Shaping an antibody Fv against a DUF2789 protein

The starting design is an antibody Fv that sits against a largely helical patch of its target, a DUF2789 domain-containing protein from Alteromonadaceae. Every structure and binding effect here is a computed estimate that experiments would have to confirm.

Target: MLTENLEMKDLFLQLGLANDDESIETFISEHKGLEKSVKLEEAPFWTESQATFIRQSFFEDAEWTELIDQLDNRLR

Starting design: VH: EVQLVQSGGDLVQPGGSLRLSCAVSGFTISDFFMTWVRQAPGRGLEWVSLISISGSTKYADSVKGRFTISRDNSKNTLYLQMNSLRVEDTAVYYCARLYFGAKPGPYFDYWGQGTLVTVSS VL: DIQMTQSPSALSASVGDRVTITCQASQDISSYLNWYQQKPGKAPKLLIYDASKLQTGVPSRFSGGGSGTDFTFTISSLQPEDIATYYCHQTYTSKMTFGQGTKVELK

H: and L: mark the binder's heavy and light chains, and residues without a prefix belong to the target. Numbering runs sequentially along each chain, not by an antibody scheme.

Look first at the target's F59. Its ring is surrounded by H:F33, H:L50, H:L98, H:F100, H:P106, L:S94 and L:M96. On the polar side of the site, L:D50 forms a salt bridge with K39, L:S31 hydrogen-bonds to that same lysine, and L:Y32 hydrogen-bonds to E41. This design is our first baseline, the running best on which each round's mutations are made.

Round 1. Problem: Real talk, is H:G101->S bad news for binding? Solution: No, the prediction is neutral news, and the baseline stays. Glycine and serine alike only graze T52 from CDR-H3, so there seems to be room for a small side chain. A new hydrogen bond from H:S56 to E60 brings no evident benefit.

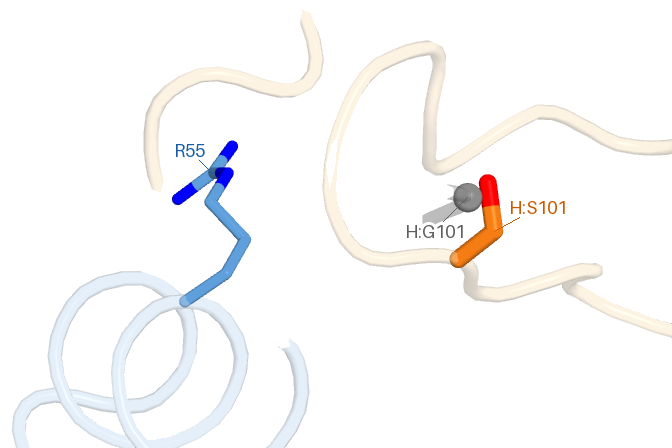
H:G101->S is shown with R55, with the old side chain gray, the new one orange and the target blue. In every panel, a dashed line is a polar contact in that particular model; the text counts only contacts that most of the models share.

Round 2. Problem: Is H:S56->G + H:K103->T + H:P106->L tolerated without loss of affinity? Solution: No, predicted affinity falls sharply. In the baseline, H:P106 rests on F59, H:S56 skims E60 and H:K103 has no lasting partner. The variant has no reliable pose, so disturbed packing around F59 is only a suspicion.

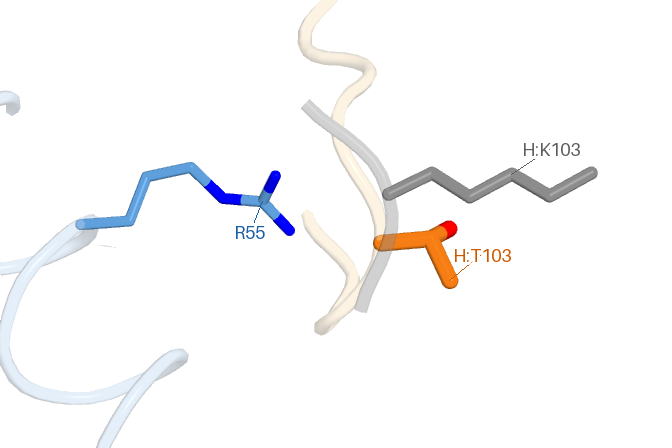
H:K103->T is shown with the target's R55.

Round 3. Problem: If the binder carried H:S52->Y + L:T91->Y, would it bind more strongly? Solution: No, it is expected to bind far more weakly. The original small residues lightly touch E60 and F59, respectively. Two tyrosines may crowd those spaces, but the variant cannot be placed well enough to tell.

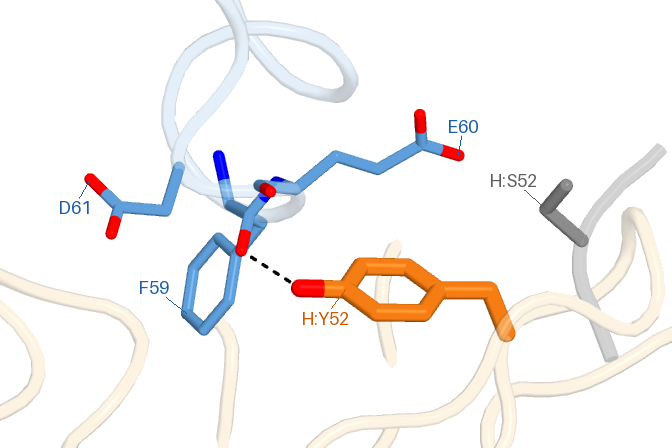
H:S52->Y is shown with the target's F59, E60 and D61.

Round 4. Problem: Is H:L50->D + L:D50->Y an upgrade? Solution: No, a predicted downgrade. One mutation puts a charge where leucine meets F59, and the other removes the acid paired with K39. Either could plausibly hurt, and no trustworthy pose emerges to help us choose.

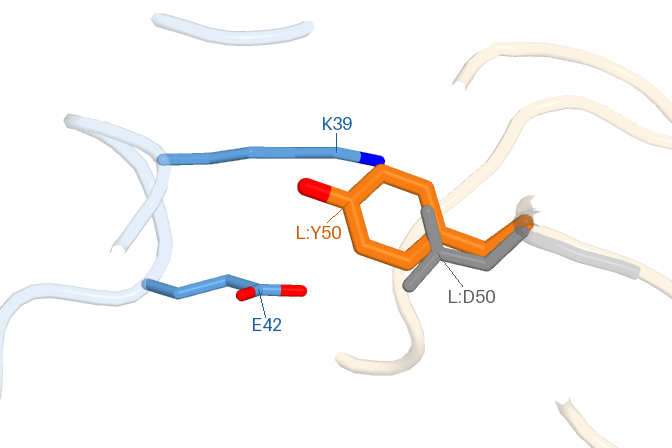
L:D50->Y is shown in an overlay with the target's K39 and E42.

Round 5. Problem: Is H:K103->G + H:P104->V + L:T91->V bad news for binding? Solution: No, good news: predicted binding rises, and this becomes the baseline. Where L:T91 only brushes F59, L:V91 makes a backbone hydrogen bond to R55, and H:G105 gains one too. H:G103 now grazes E41, E42 and A51, while H:V104 loses the proline's faint touch on E42. The loops may settle better around R55, though no single mutation can take the credit.

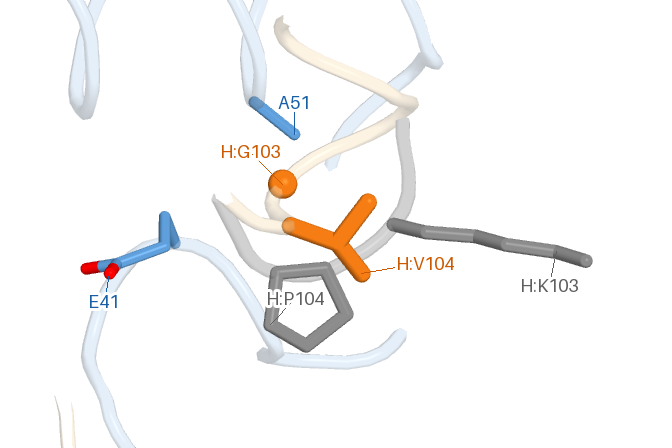
H:K103->G + H:P104->V is shown in an overlay with the target's E41 and A51.

Round 6. Problem: Is H:G103->R tolerated without loss of affinity? Solution: Yes, with computed affinity about unchanged, so the baseline keeps glycine. Arginine reaches much further, hydrogen-bonding to the backbones of E41, A43 and W46 and lying against E42 and A51. Meanwhile L:S31 loses its bond to K39. That loss, or the cost of pinning down a flexible side chain, may cancel the gains.

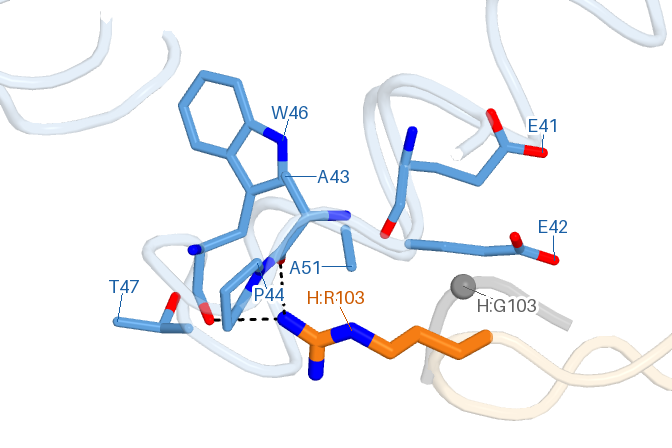
H:G103->R is shown with target residues including E41, E42, A43, W46 and A51.

Round 7. Problem: If the binder carried H:P106->L + L:D50->T + L:V91->A, would binding get stronger? Solution: No, modelled binding weakens greatly. The mutations replace the proline on F59, remove an acid near E42 and shrink the residue whose backbone holds R55. With no dependable pose we cannot divide the blame, though H:P106->L also appears in round 2.

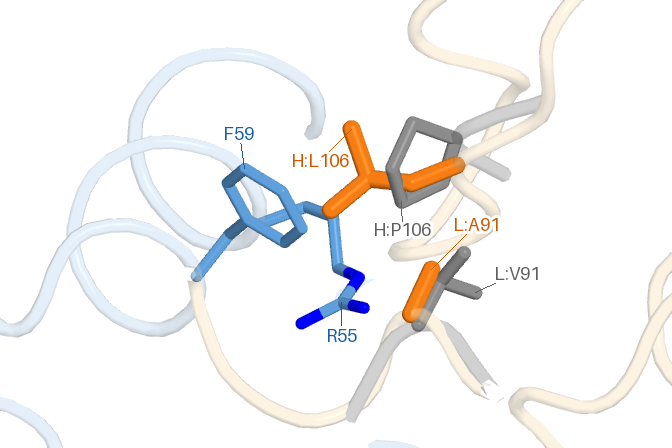
H:P106->L + L:V91->A is shown in an overlay with the target's R55 and F59.

Round 8. Problem: Is H:L50->P + H:G101->P + H:P106->A an upgrade? Solution: No, a steep downgrade in predicted binding. H:L50 and H:P106 both line the F59 pocket, while H:G101 hardly reaches T52. Adding and removing prolines could reshape the backbone as well as the pocket, but the variant's placement is uncertain.

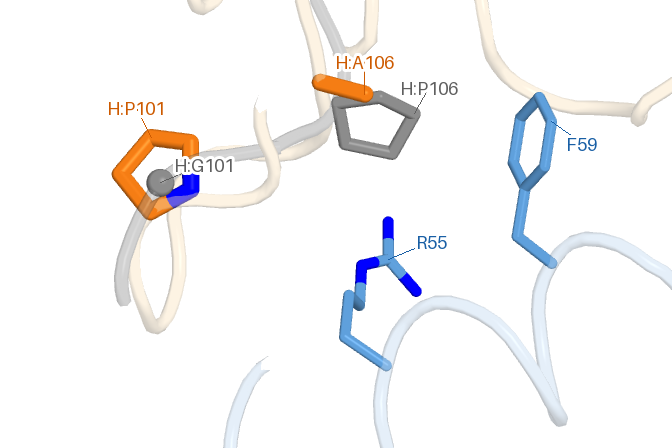
H:G101->P + H:P106->A is shown with the target's R55 and F59.

Round 9. Problem: Frankly, is H:K58->S bad news for binding? Solution: No, it is predicted to be neutral, and the baseline is unchanged. The CDR-H2 lysine hydrogen-bonds to the backbone of E60, whereas serine makes no stable contact. That bond appears dispensable, perhaps because water serves as well.

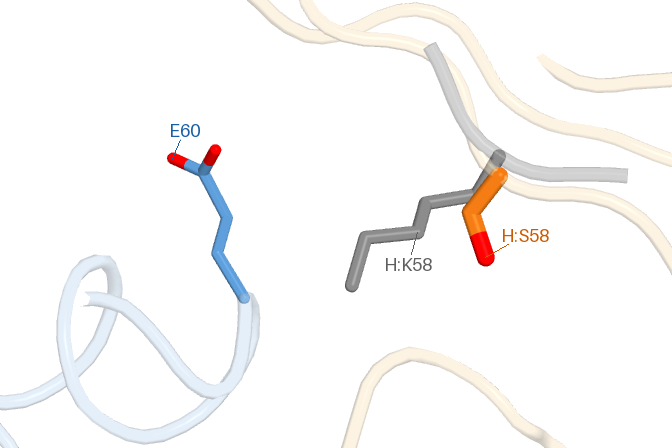
H:K58->S is shown with the target's E60.

Round 10. Problem: Is L:S30->A tolerated without loss of affinity? Solution: Yes, expected affinity holds about level, and the baseline stands. This CDR-L1 serine only skims K39, and alanine has no regular partner, so the hydroxyl probably contributes little.

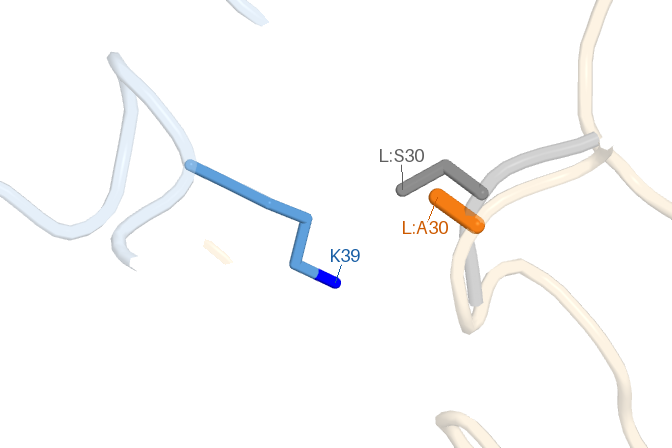
L:S30->A is shown with the target's K39.

Round 11. Problem: If the binder carried H:G105->D, would binding get stronger? Solution: Yes, it is predicted to strengthen, and the mutation joins the baseline. Aspartate gives up glycine's backbone bond to R55 and only just reaches K39, so charge pairing is not an obvious explanation. Watch its neighbours: H:G103 gains a backbone hydrogen bond to Q56, and H:V104 settles against E41 and A51. Packing is lost between H:F33 and Q56, H:F100 and R55, and H:A102 and E48. The benefit seems to come from reseating CDR-H3.

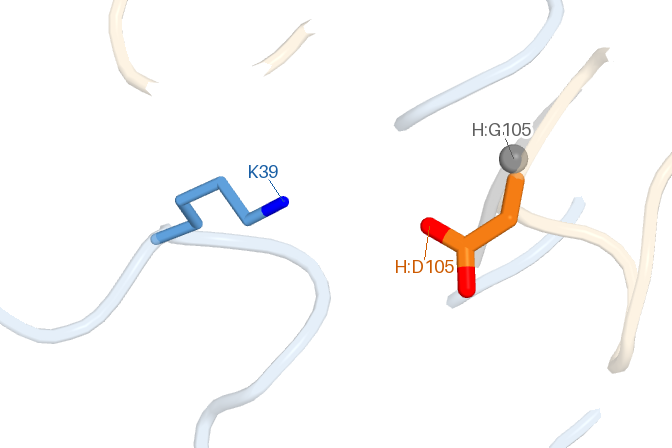
H:G105->D is shown with the target's K39.

Round 12. Problem: Is H:K58->S + L:Y92->K an upgrade? Solution: Yes, a predicted upgrade, and both mutations enter the baseline. H:S58 again drops the bond to E60, while L:K92 keeps the tyrosine's backbone bond to R55 and its packing against F58. Elsewhere, H:F33 regains Q56 and L:T93 meets D61. The neutral result of round 9 points toward L:K92, whose charge may suit this acidic target, but that test uses an earlier baseline.

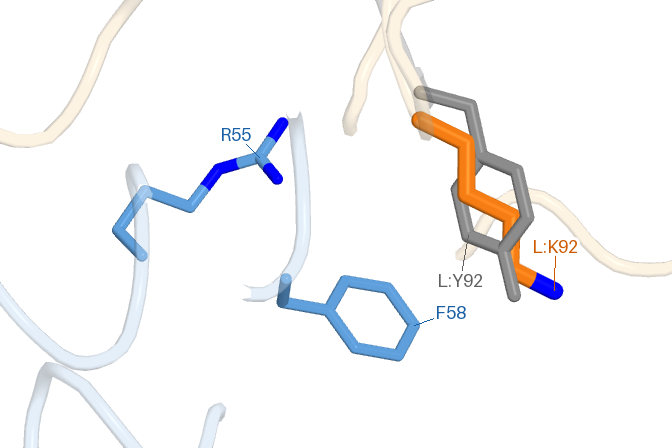
L:Y92->K is shown with the target's R55 and F58.

Round 13. Problem: Is H:S56->L + H:G103->V + L:S31->A bad news for binding? Solution: Yes, computed binding suffers badly. H:L56 grazes E60 just as serine does, but H:V103 loses the backbone bond to Q56 and L:A31 loses the bond to K39. H:V104 also lets go of E41, A51 and R55. A new salt bridge from H:D105 to K39, with that acid now close to E41, does not compensate, nor does renewed packing of H:F100 on R55. Perhaps branched valine cannot adopt the loop shape that glycine allows, though its effect is not isolated.

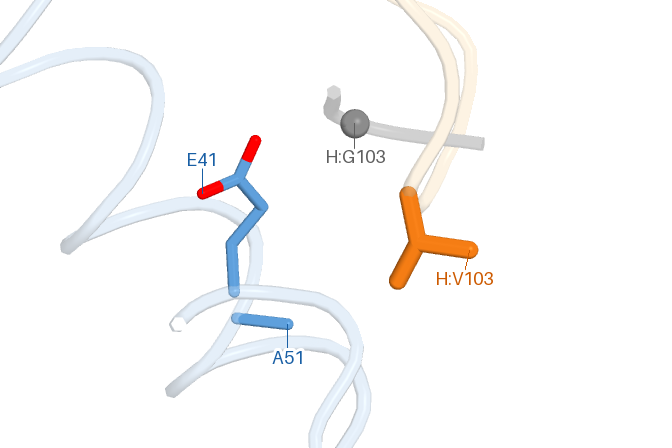
H:G103->V is shown in an overlay with the target's E41 and A51.

Round 14. Problem: Is H:F100->V tolerated without loss of affinity? Solution: No, the predicted loss is large. Phenylalanine lies against Q56 and F59, and with valine no convincing pose is found. Both side chains are hydrophobic, so this single mutation suggests that the ring's reach and flat face matter.

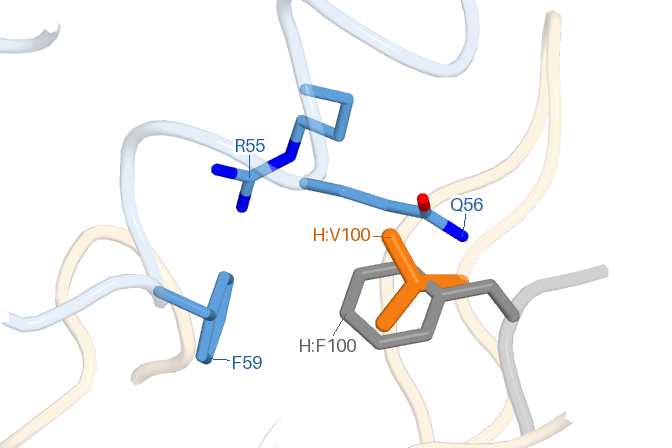
H:F100->V is shown with the target's R55, Q56 and F59.

Round 15. Problem: If the binder carried H:F100->Y + L:D50->T + L:T93->R, would it bind more strongly? Solution: No, it is expected to bind much more weakly. The mutations add a hydroxyl to the ring on Q56 and F59, remove the salt bridge to K39 and put a long cation where threonine meets D61. Lacking a credible pose, we cannot say which matters most.

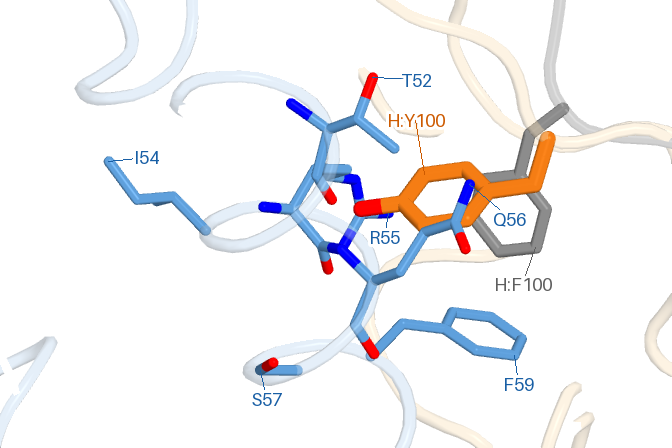
H:F100->Y is shown in an overlay with target residues including R55, Q56 and F59.

Round 16. Problem: Is L:D50->L an upgrade? Solution: No, a major predicted downgrade. Leucine removes the like-charge encounter with E42, but it also removes the K39 salt bridge and finds no partner of its own. The bonds from L:S31 to K39 and H:G103 to Q56 go too, as does the packing of L:Y32 on E41, while H:F100 picks up R55. The aspartate apparently helps organize this polar patch, which outweighs any repulsion.

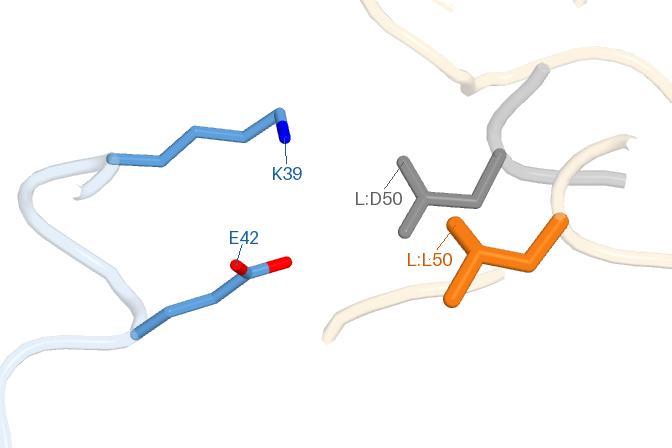
L:D50->L is shown with the target's K39 and E42.

Round 17. Problem: Real talk, is H:F100->Q + H:A102->Q + H:P106->I bad news for binding? Solution: Yes, modelled binding suffers severely. H:A102 scarcely touches T52, but H:F100 and H:P106 both press on F59. Losing the aromatic ring is a likely contributor, given round 14, although there is no firm pose to inspect.

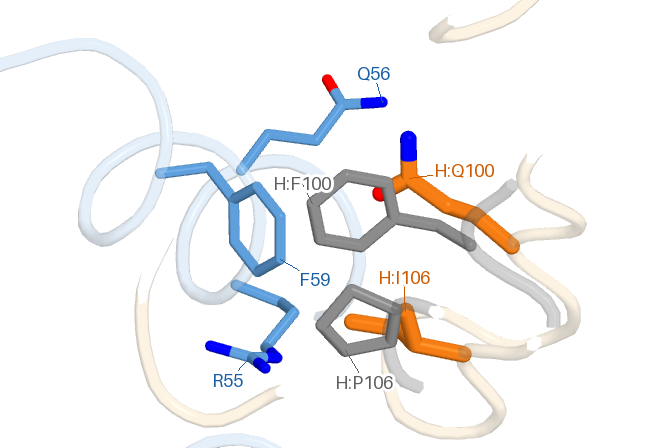
H:F100->Q + H:P106->I is shown with the target's R55, Q56 and F59.

Round 18. Problem: Is H:S52->H + H:S56->R + H:F100->W an upgrade? Solution: No, it is computed to be a downgrade. H:H52 keeps serine's packing on E60, H:R56 turns a faint touch on E60 into a salt bridge, and H:W100 adds R55 to the ring's contacts with Q56 and F59. Only the contact between L:T93 and D61 disappears, so the contacts do not readily explain the result.

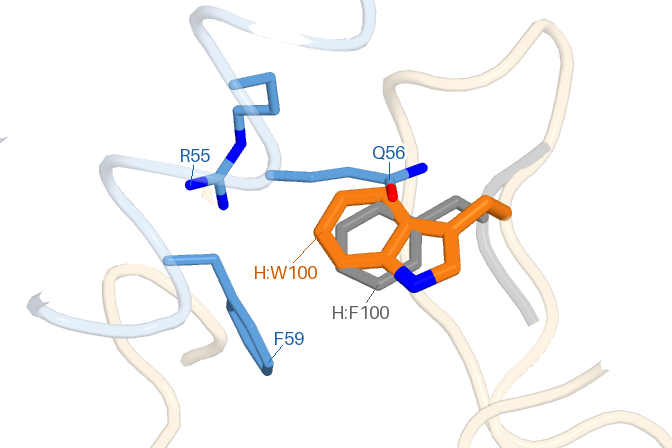
H:F100->W is shown with the target's R55, Q56 and F59.

The best design is the baseline from round 12, carrying H:K58->S + H:K103->G + H:P104->V + H:G105->D + L:T91->V + L:Y92->K. It is predicted to bind far better than the starting design, and its interface is modelled with confidence.

Final design: VH: EVQLVQSGGDLVQPGGSLRLSCAVSGFTISDFFMTWVRQAPGRGLEWVSLISISGSTSYADSVKGRFTISRDNSKNTLYLQMNSLRVEDTAVYYCARLYFGAGVDPYFDYWGQGTLVTVSS VL: DIQMTQSPSALSASVGDRVTITCQASQDISSYLNWYQQKPGKAPKLLIYDASKLQTGVPSRFSGGGSGTDFTFTISSLQPEDIATYYCHQVKTSKMTFGQGTKVELK

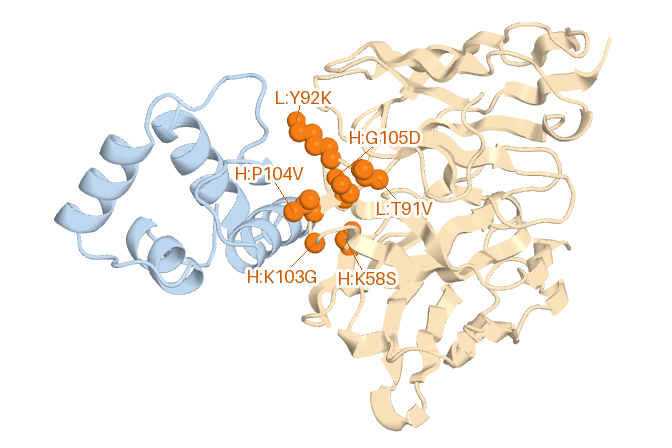
The whole final complex is shown with the target pale blue, the binder pale orange and the side chains that differ from the start as orange spheres.

So what does this target want from a binder? The predictions favor a hydrophobic pocket for F59, built from H:F33, H:L50, H:L98, H:F100, H:P106 and L:M96, with L:S94 holding the target's backbone. They favor phenylalanine at H:100, where valine alone is very costly. Every variant that replaces H:L50 or H:P106 also fares worse, though always alongside other mutations.

At K39, they favor an acid at L:50, even with E42 nearby, supported by L:S31 and L:Y32. Around R55 and Q56, they favor loops that offer backbone hydrogen bonds, here through H:G103, H:V104, L:V91 and L:K92, with aspartate preferred over glycine at H:105. The side chain of H:V104 adds compact nonpolar packing, and L:K92 lies against F58.

There is some latitude at H:58, H:101 and L:30, and H:103 accepts arginine on the baseline where it is tried. The predictions argue against shrinking H:F100 or making L:D50 hydrophobic and, less certainly, against bulky replacements at H:52 or L:91. They also warn against judging a mutation by its added contacts, which need not bring stronger predicted binding.